User: The target is a CdiI immunity protein domain-containing protein from Streptosporangiaceae: MEDYQRMIIGQMVERIDLYGSGEIPLPKLVEDIRGLFEAADPRELSIRDSFEEIWAELDAESELRTEPWAPPGLADDAHLREILRRLRSWIEWYGLAPSDP

The starting design is an 80-residue minibinder: GREERIRERVRERARGLVAQARDAADPDERSRLIKRVRKRRDVIERMLEAMGFSPEQIEEILDLFDESIEEFIREVLEAQ

The predicted pose of the binder on its target:
């Protein structure tokens, strides 16, 4: 379980990096991060709530950039960078959280 | 037309949001779904404003989004 969870955390970081290098599009990042989080299946409400807050912002930002009817110019790259920074910080924090010894 | 296509997309987005819900019958998971819905609703509103829709048109489209969310939640709960 801990090894599985650690592997999932590593994959989350890898997905952010793949997005940053242009290898995957933002909607794929959003989907993969959610899927990896649910595969880790943390049970603590505070962990789930804090993840949801960040992920929901990322998901909404992805819609601004991908909806065919979205007007150009609404997306704010600085805002997206801040969301991604918060997401990476959250992942690192979660990876350092002790599995209950 | 454009408005009809937007309404179709709005219903499709509502379906996608509800389909992502882990367990809509669980109050905590429903609360998380509602937070996602609110953020997506704000995005839809911003896009409609930028496109120049009237406040009345925006309200109608956002009402459709809200109604679609409720409809799809009900469908998920009934399937369980």
């Amino acid at each position: 379980m801990e090894d599985y969870q650690r592997m999932i955390i590593g994959q989350m970081v890898e997905r952010i990096d793949l997005y940053g290098s242009g290898e995957i599009p933002l909607p794929k990042l959003v989907e993969d991060i959610r899927g990896l989080f649910e595969a880790a299946d943390p049970r603590e409400l505070s962990i789930r709530d804090s993840f949801e807050e960040i992920w929901a912002e990322l998901d909404a930002e992805s819609e601004l950039r991908t909806e065919p009817w979205a007007p150009p110019g609404l997306a704010d790259d600085a805002h997206l960078r801040e969301i991604l920074r918060r997401l990476r910080s959250w992942i690192e924090w979660y990876g350092l959280a002790p599995s209950d010894p | 037309g454009r408005e009809e296509r937007i309404r179709e997309r709005v219903r499709e987005r509502a379906r996608g949001l509800v389909a992502q819900a882990r367990d809509a019958a669980d109050p905590d998971e429903r609360s998380r779904l509602i937070k996602r819905v609110r953020k997506r609703r704000d995005v839809i509103e911003r896009m409609l404003e930028a496109m120049g829709f009237s406040p009345e048109q925006i309200e109608e489209i956002l009402d459709l989004f809200d109604e679609s969310i409720e409809e799809f939640i009900r469908e998920v709960l009934e399937a369980q």

How does it sit?

Advisor: Its second helix lies along an acidic helical stretch of the target, with binder Val43 against target Ala60 and Leu64. Its first helix reaches the target loop carrying Glu67 and Trp69. All structures and binding changes here come from computational prediction, not laboratory measurement.

User: What does R36M do to the binder?

Advisor: Arg36 forms a salt bridge with target Glu52, packs against Trp55 and Ala56, and lies near the like-charged target Arg34. The substitution is predicted to diminish binding. No reliable pose emerges; the salt bridge may be worth more than relief from that repulsion.

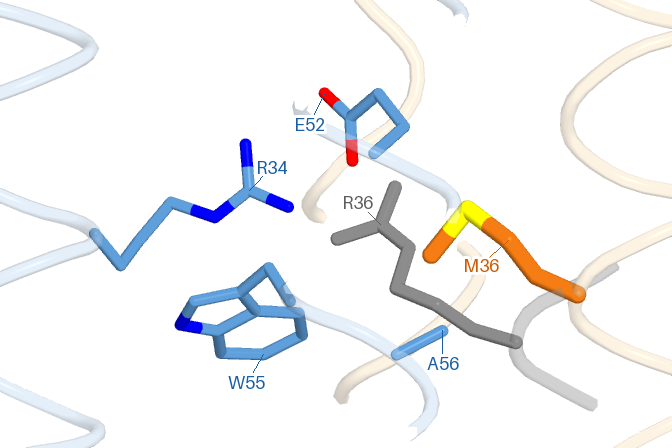
R36M by target Arg34, Glu52, Trp55 and Ala56, with the old side chain gray, the new one orange and target residues blue. Only one of the repeated predictions is pictured each time, with dashes for its possible hydrogen bonds; the text counts only contacts that most of the models share.

User: And V43W?

Advisor: Val43, in the second helix, rests on target Ala60 and Leu64. Predicted affinity decreases sharply. The variant has no dependable placement, probably because tryptophan is too bulky where the helices meet.

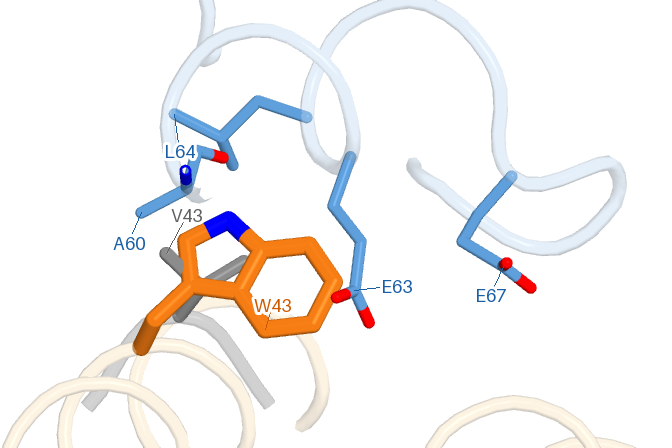
V43W overlaid on the earlier pose, near target Ala60, Leu64 and Glu67.

User: What about R9P/R46P/M47Q?

Advisor: Arg9 pairs with target Glu67 and leans on Trp69, Arg46 grazes target Leu64 and Leu74, and Met47 nestles among target Leu64, Trp69, Pro71 and their neighbours. This is a much poorer predicted binder, with no settled pose. Prolines could disrupt both helices, and glutamine brings polarity to a greasy patch, but their effects can't be separated.

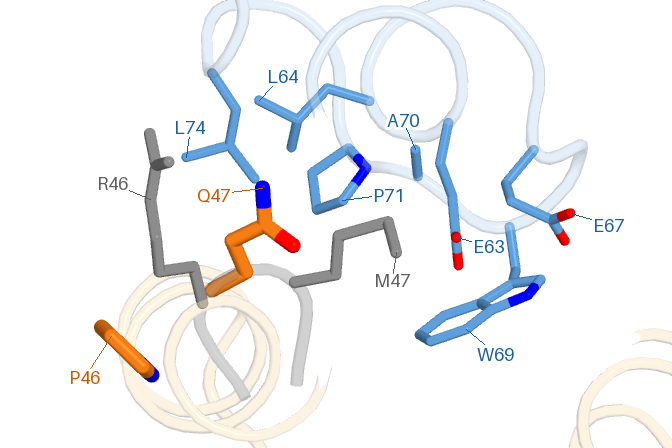
M47Q and R46P overlaid on the earlier pose, near target Leu64, Trp69, Pro71 and Leu74.

User: How does R13Y/R36D/A50F fare?

Advisor: Arg13 and Arg36 bridge to target Glu67 and Glu52 respectively, while Ala50 touches target Pro71 and Leu74. Together the substitutions are predicted to diminish binding greatly. The pose is uncertain, though losing positive charges and adding an aspartate plausibly suits this acidic surface badly.

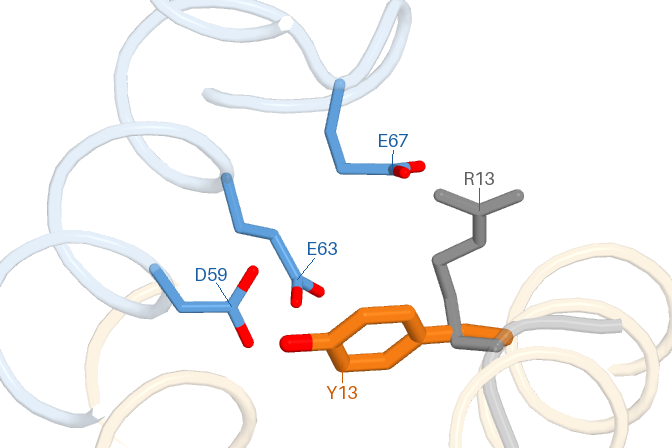
R13Y overlaid on the earlier pose, near target Asp59, Glu63 and Glu67.

User: And R13E/R22Q/K39D?

Advisor: Arg13 pairs with target Glu67, the loop residue Arg22 with target Glu38 and Asp41, and Lys39 with target Glu53. Predicted affinity decreases steeply, leaving no trustworthy pose. The reversed charges at 13 and 39 would face target glutamates, so repulsion is a likely contributor.

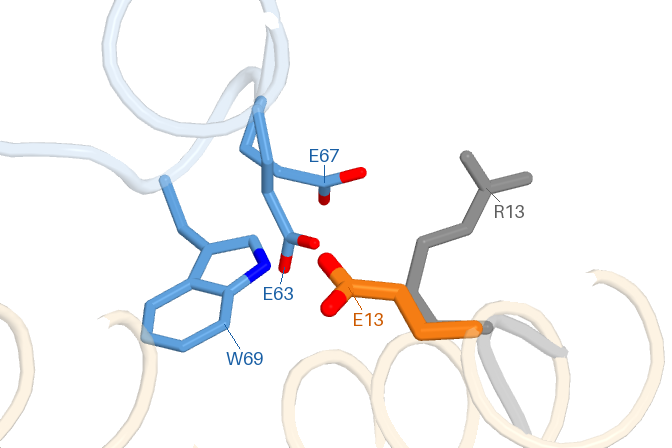
R13E overlaid on the earlier pose, near target Glu63, Glu67 and Trp69.

User: What happens with E29D/V43A/R46N?

Advisor: Glu29 bridges to target Arg48, Val43 sits on target Ala60 and Leu64, and Arg46 only brushes the target. The variant is a far poorer predicted binder and cannot be placed reliably. Each side chain gets shorter, perhaps costing reach and packing, though none can be singled out.

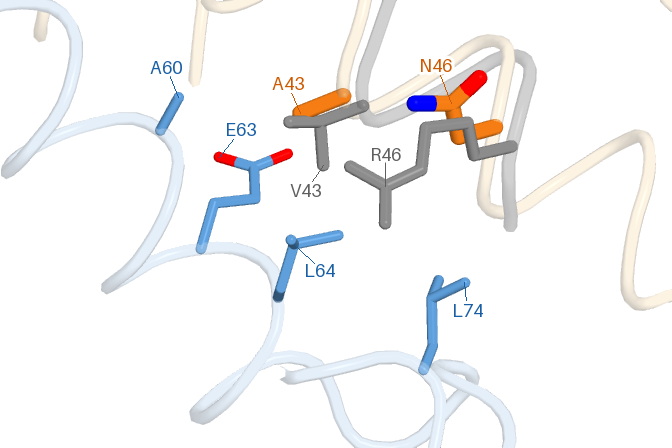
V43A and R46N by target Ala60, Glu63, Leu64 and Leu74.

User: What about R9M alone?

Advisor: Arg9, in the first helix, contacts target Glu67 and Trp69. Predicted affinity decreases, and the pose is unresolved. Methionine could still pack against tryptophan but cannot pair with glutamate, suggesting that the charge matters.

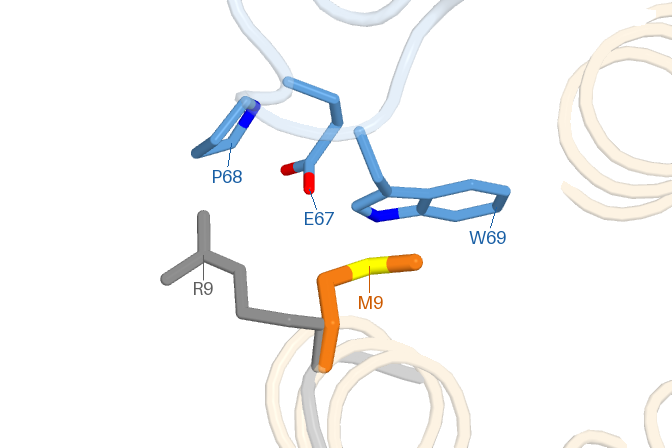
R9M overlaid on the earlier pose, near target Glu67, Pro68 and Trp69.

User: And R5F?

Advisor: Arg5, early in the first helix, has no consistent contact with the target. The substitution is predicted to boost binding greatly, and this variant becomes the running best. Phe5 packs on target Pro68 and Trp69, and binder Ile44 now meets Trp69 too. An aromatic ring suits proline and tryptophan surfaces, so it probably helps anchor this loop.

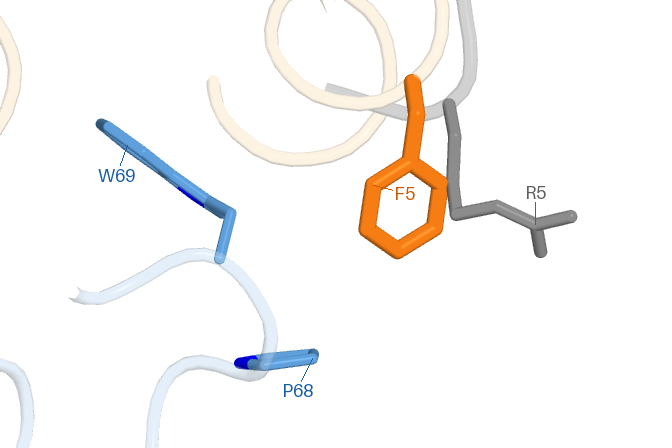
R5F by target Pro68 and Trp69.

User: What does K39A/R40M/L48A do on top of that?

Advisor: In the running best, Lys39 bridges to target Glu53 and Glu57, Arg40 bridges to target Asp59 and Glu63, and Leu48 touches target Trp69. The result is a better predicted binder, so all three substitutions carry forward. Ala39 still packs on target Ala56 and Glu57, Met40 meets target Leu64, and Ala48 hardly reaches Trp69.

Binder Arg13 gains packing on target Leu64 and hydrogen bonds to Thr66 and the Glu63 backbone. Meanwhile, binder Phe5 leaves Trp69 and Arg22 loses its salt bridges. Closer seating around Leu64 may outweigh the losses, but no single substitution can take the credit.

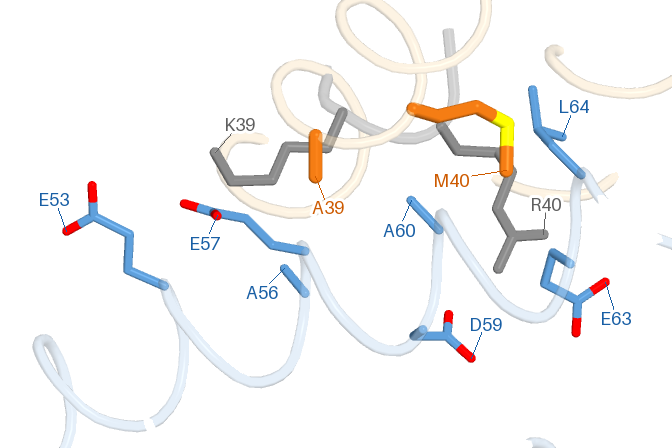
K39A and R40M by target Glu53, Ala56, Glu57, Asp59, Glu63 and Leu64.

User: How about R9F/R13W/M51Y?

Advisor: Arg9 pairs with target Glu67, Arg13 with Glu63 and Glu67, and Met51 lies on target Trp69 and Pro71. Predicted affinity decreases markedly, with no credible pose. Aromatic rings cannot replace those salt bridges and may also crowd the loop.

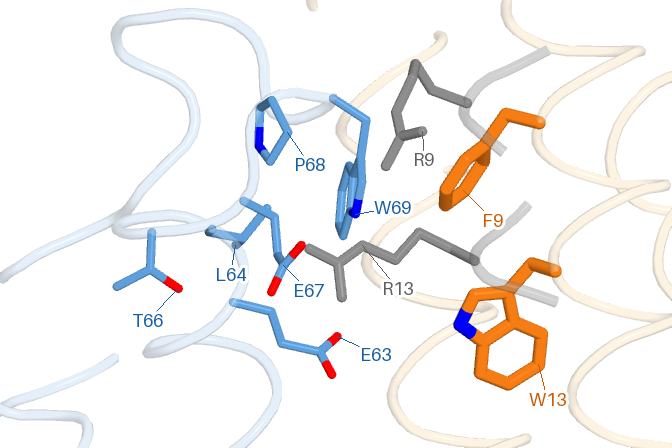
R13W and R9F by target Glu63, Thr66, Glu67 and Trp69.

User: And V43I?

Advisor: Val43 now touches target Ala60, Glu61 and Leu64. This variant is a much poorer predicted binder. Ile43 keeps Ala60 and Leu64 but not Glu61, and binder Arg13 loses its Leu64 contact and its hydrogen bond to the Glu63 backbone. Even with a new salt bridge from binder Arg32 to target Asp49, one extra carbon seems enough to unsettle the fit.

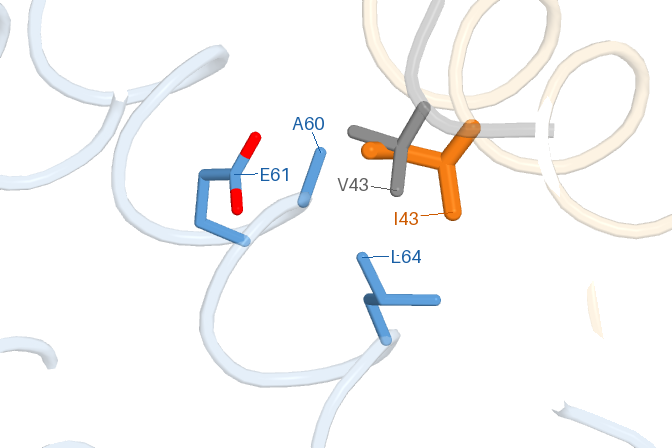
V43I by target Ala60, Glu61 and Leu64.

User: What does M51Y do by itself?

Advisor: Met51, late in the second helix, packs on target Trp69 and Pro71. The substitution is predicted to diminish binding substantially. Tyr51 retains only Pro71, while binder Arg13 and Met40 both come off target Leu64. The rigid ring probably cannot follow the loop as flexible methionine does.

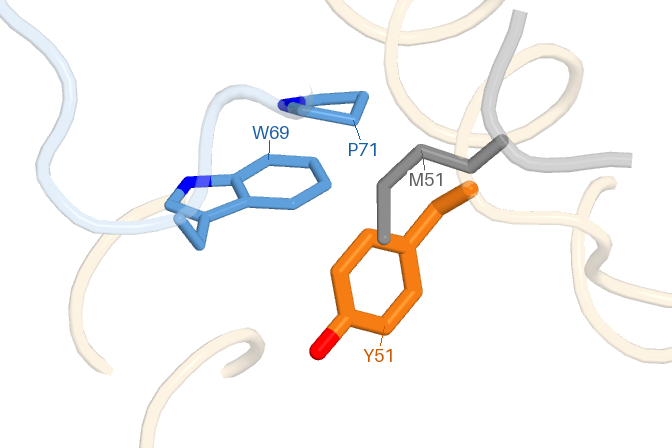
M51Y by target Trp69 and Pro71.

User: What about I6F?

Advisor: Ile6, in the first helix, rests against target Trp69. Predicted affinity decreases heavily. With no firm pose the cause is unclear, but there may be too little room for a ring here.

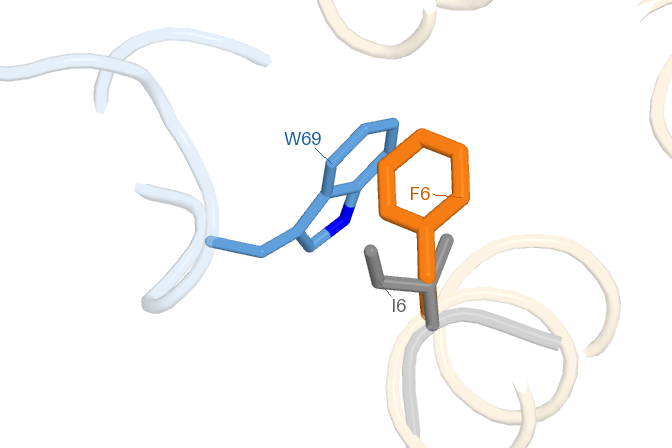
I6F overlaid on the earlier pose, near target Trp69.

User: And V43T?

Advisor: Val43 sits against target Ala60, Glu61 and Leu64. Threonine makes for a poorer predicted binder. It keeps Ala60 and Leu64 but loses Glu61. Its shape resembles valine's, which may explain a milder loss than with isoleucine or tryptophan, but its hydroxyl likely suits this nonpolar spot less well.

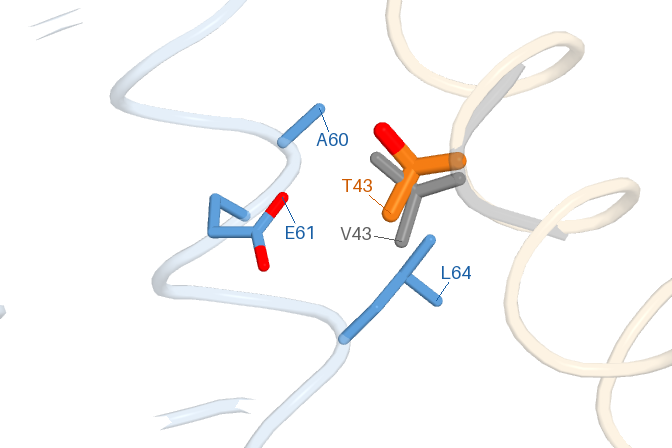
V43T by target Ala60, Glu61 and Leu64.

User: How does R13P fare?

Advisor: Arg13 bridges to target Glu63 and Glu67, hydrogen-bonds to Thr66 and the Glu63 backbone, and packs on Leu64. The change is predicted to diminish binding severely, and no convincing pose remains. Proline cannot supply that polar network and may kink the first helix.

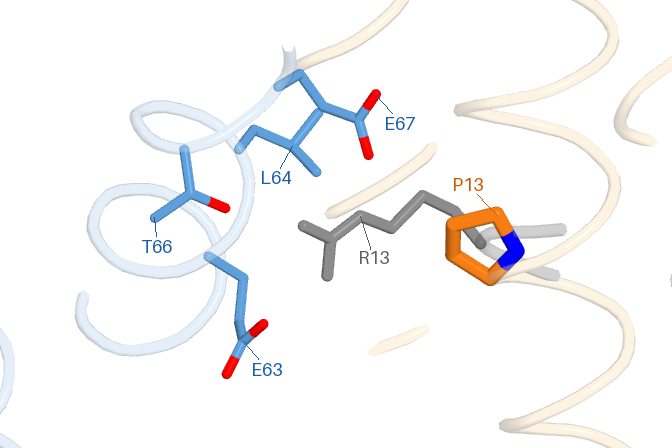
R13P overlaid on the earlier pose, near target Glu63, Leu64, Thr66 and Glu67.

User: What about R13I/K35R/M47A?

Advisor: Arg13 holds that same network, Lys35 pairs with target Asp49, and Met47 spans target Leu64, the Trp69 loop and Leu74. Predicted affinity decreases. Ile13 merely packs on Glu67, Arg35 preserves the Asp49 bridge, and Ala47 reaches only Leu64 and Trp69. Binder Met40 also shifts from target Leu64 to Ala60. The thinner contacts at 13 and 47 are plausible causes, though neither is isolated.

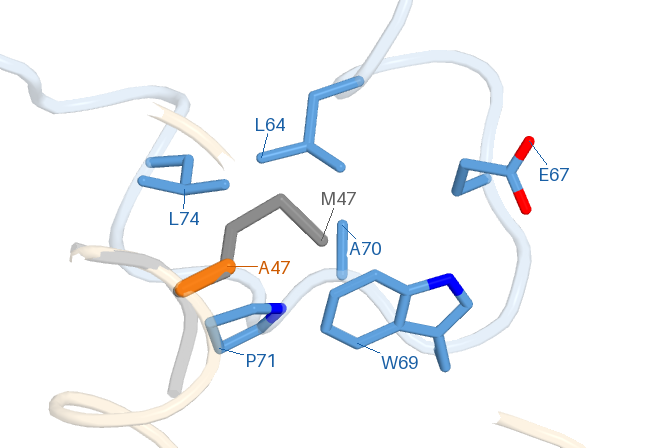
M47A by target Leu64, Glu67, Trp69, Ala70, Pro71 and Leu74.

User: And A50V?

Advisor: Ala50, late in the second helix, touches target Pro71. The substitution is predicted to boost binding and is kept. Val50 has the same partner, so the contacts alone don't explain the gain; it may cover the proline ring more fully.

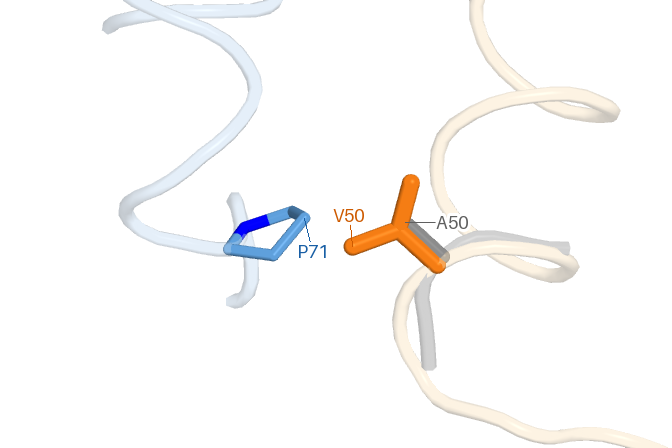
A50V by target Pro71.

User: Which design comes out best overall?

Advisor: The one carrying R5F/K39A/R40M/L48A/A50V, a far better predicted binder than the start, with a confidently modelled interface: GREEFIRERVRERARGLVAQARDAADPDERSRLIKRVRAMRDVIERMAEVMGFSPEQIEEILDLFDESIEEFIREVLEAQ

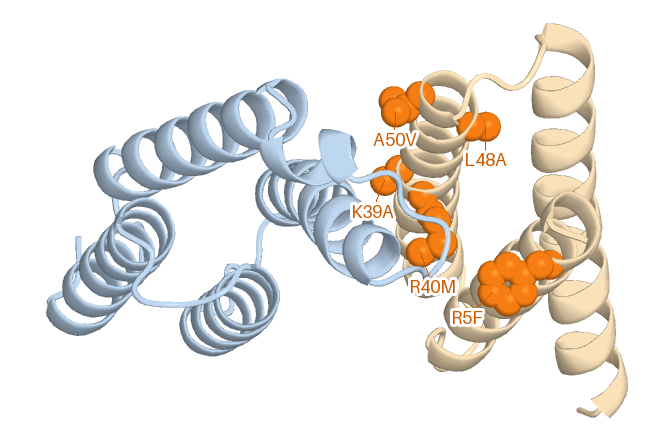
The final complex, with the target pale blue, the binder pale orange and side chains that differ from the start as orange spheres.

User: So what does this target want from a binder?

Advisor: The predictions favor nonpolar cover for the target's Pro68, Trp69 and Pro71 loop: an aromatic ring at binder position 5, isoleucine at 6, valine at 50 and flexible methionines at 47 and 51. Against target Ala60 and Leu64, they favor valine at 43, with Ala39 and Met40 nearby, although those two are supported only together with Ala48.

They also favor positive charges facing the target's acids: binder Arg9 and Arg13 at Glu67, with Arg13 also reaching Glu63, and Arg36, which pairs with target Asp59 in the final design. Binder Lys35 and Arg46 add salt bridges, but neither is varied alone.

The predictions argue against extra bulk or polarity at 43, aromatic rings at 6 or 51, and removing the arginines at 9, 13 or 36. Prolines within the helices and acidic side chains facing the target's acids also look unfavorable, though that evidence comes mostly from combined substitutions.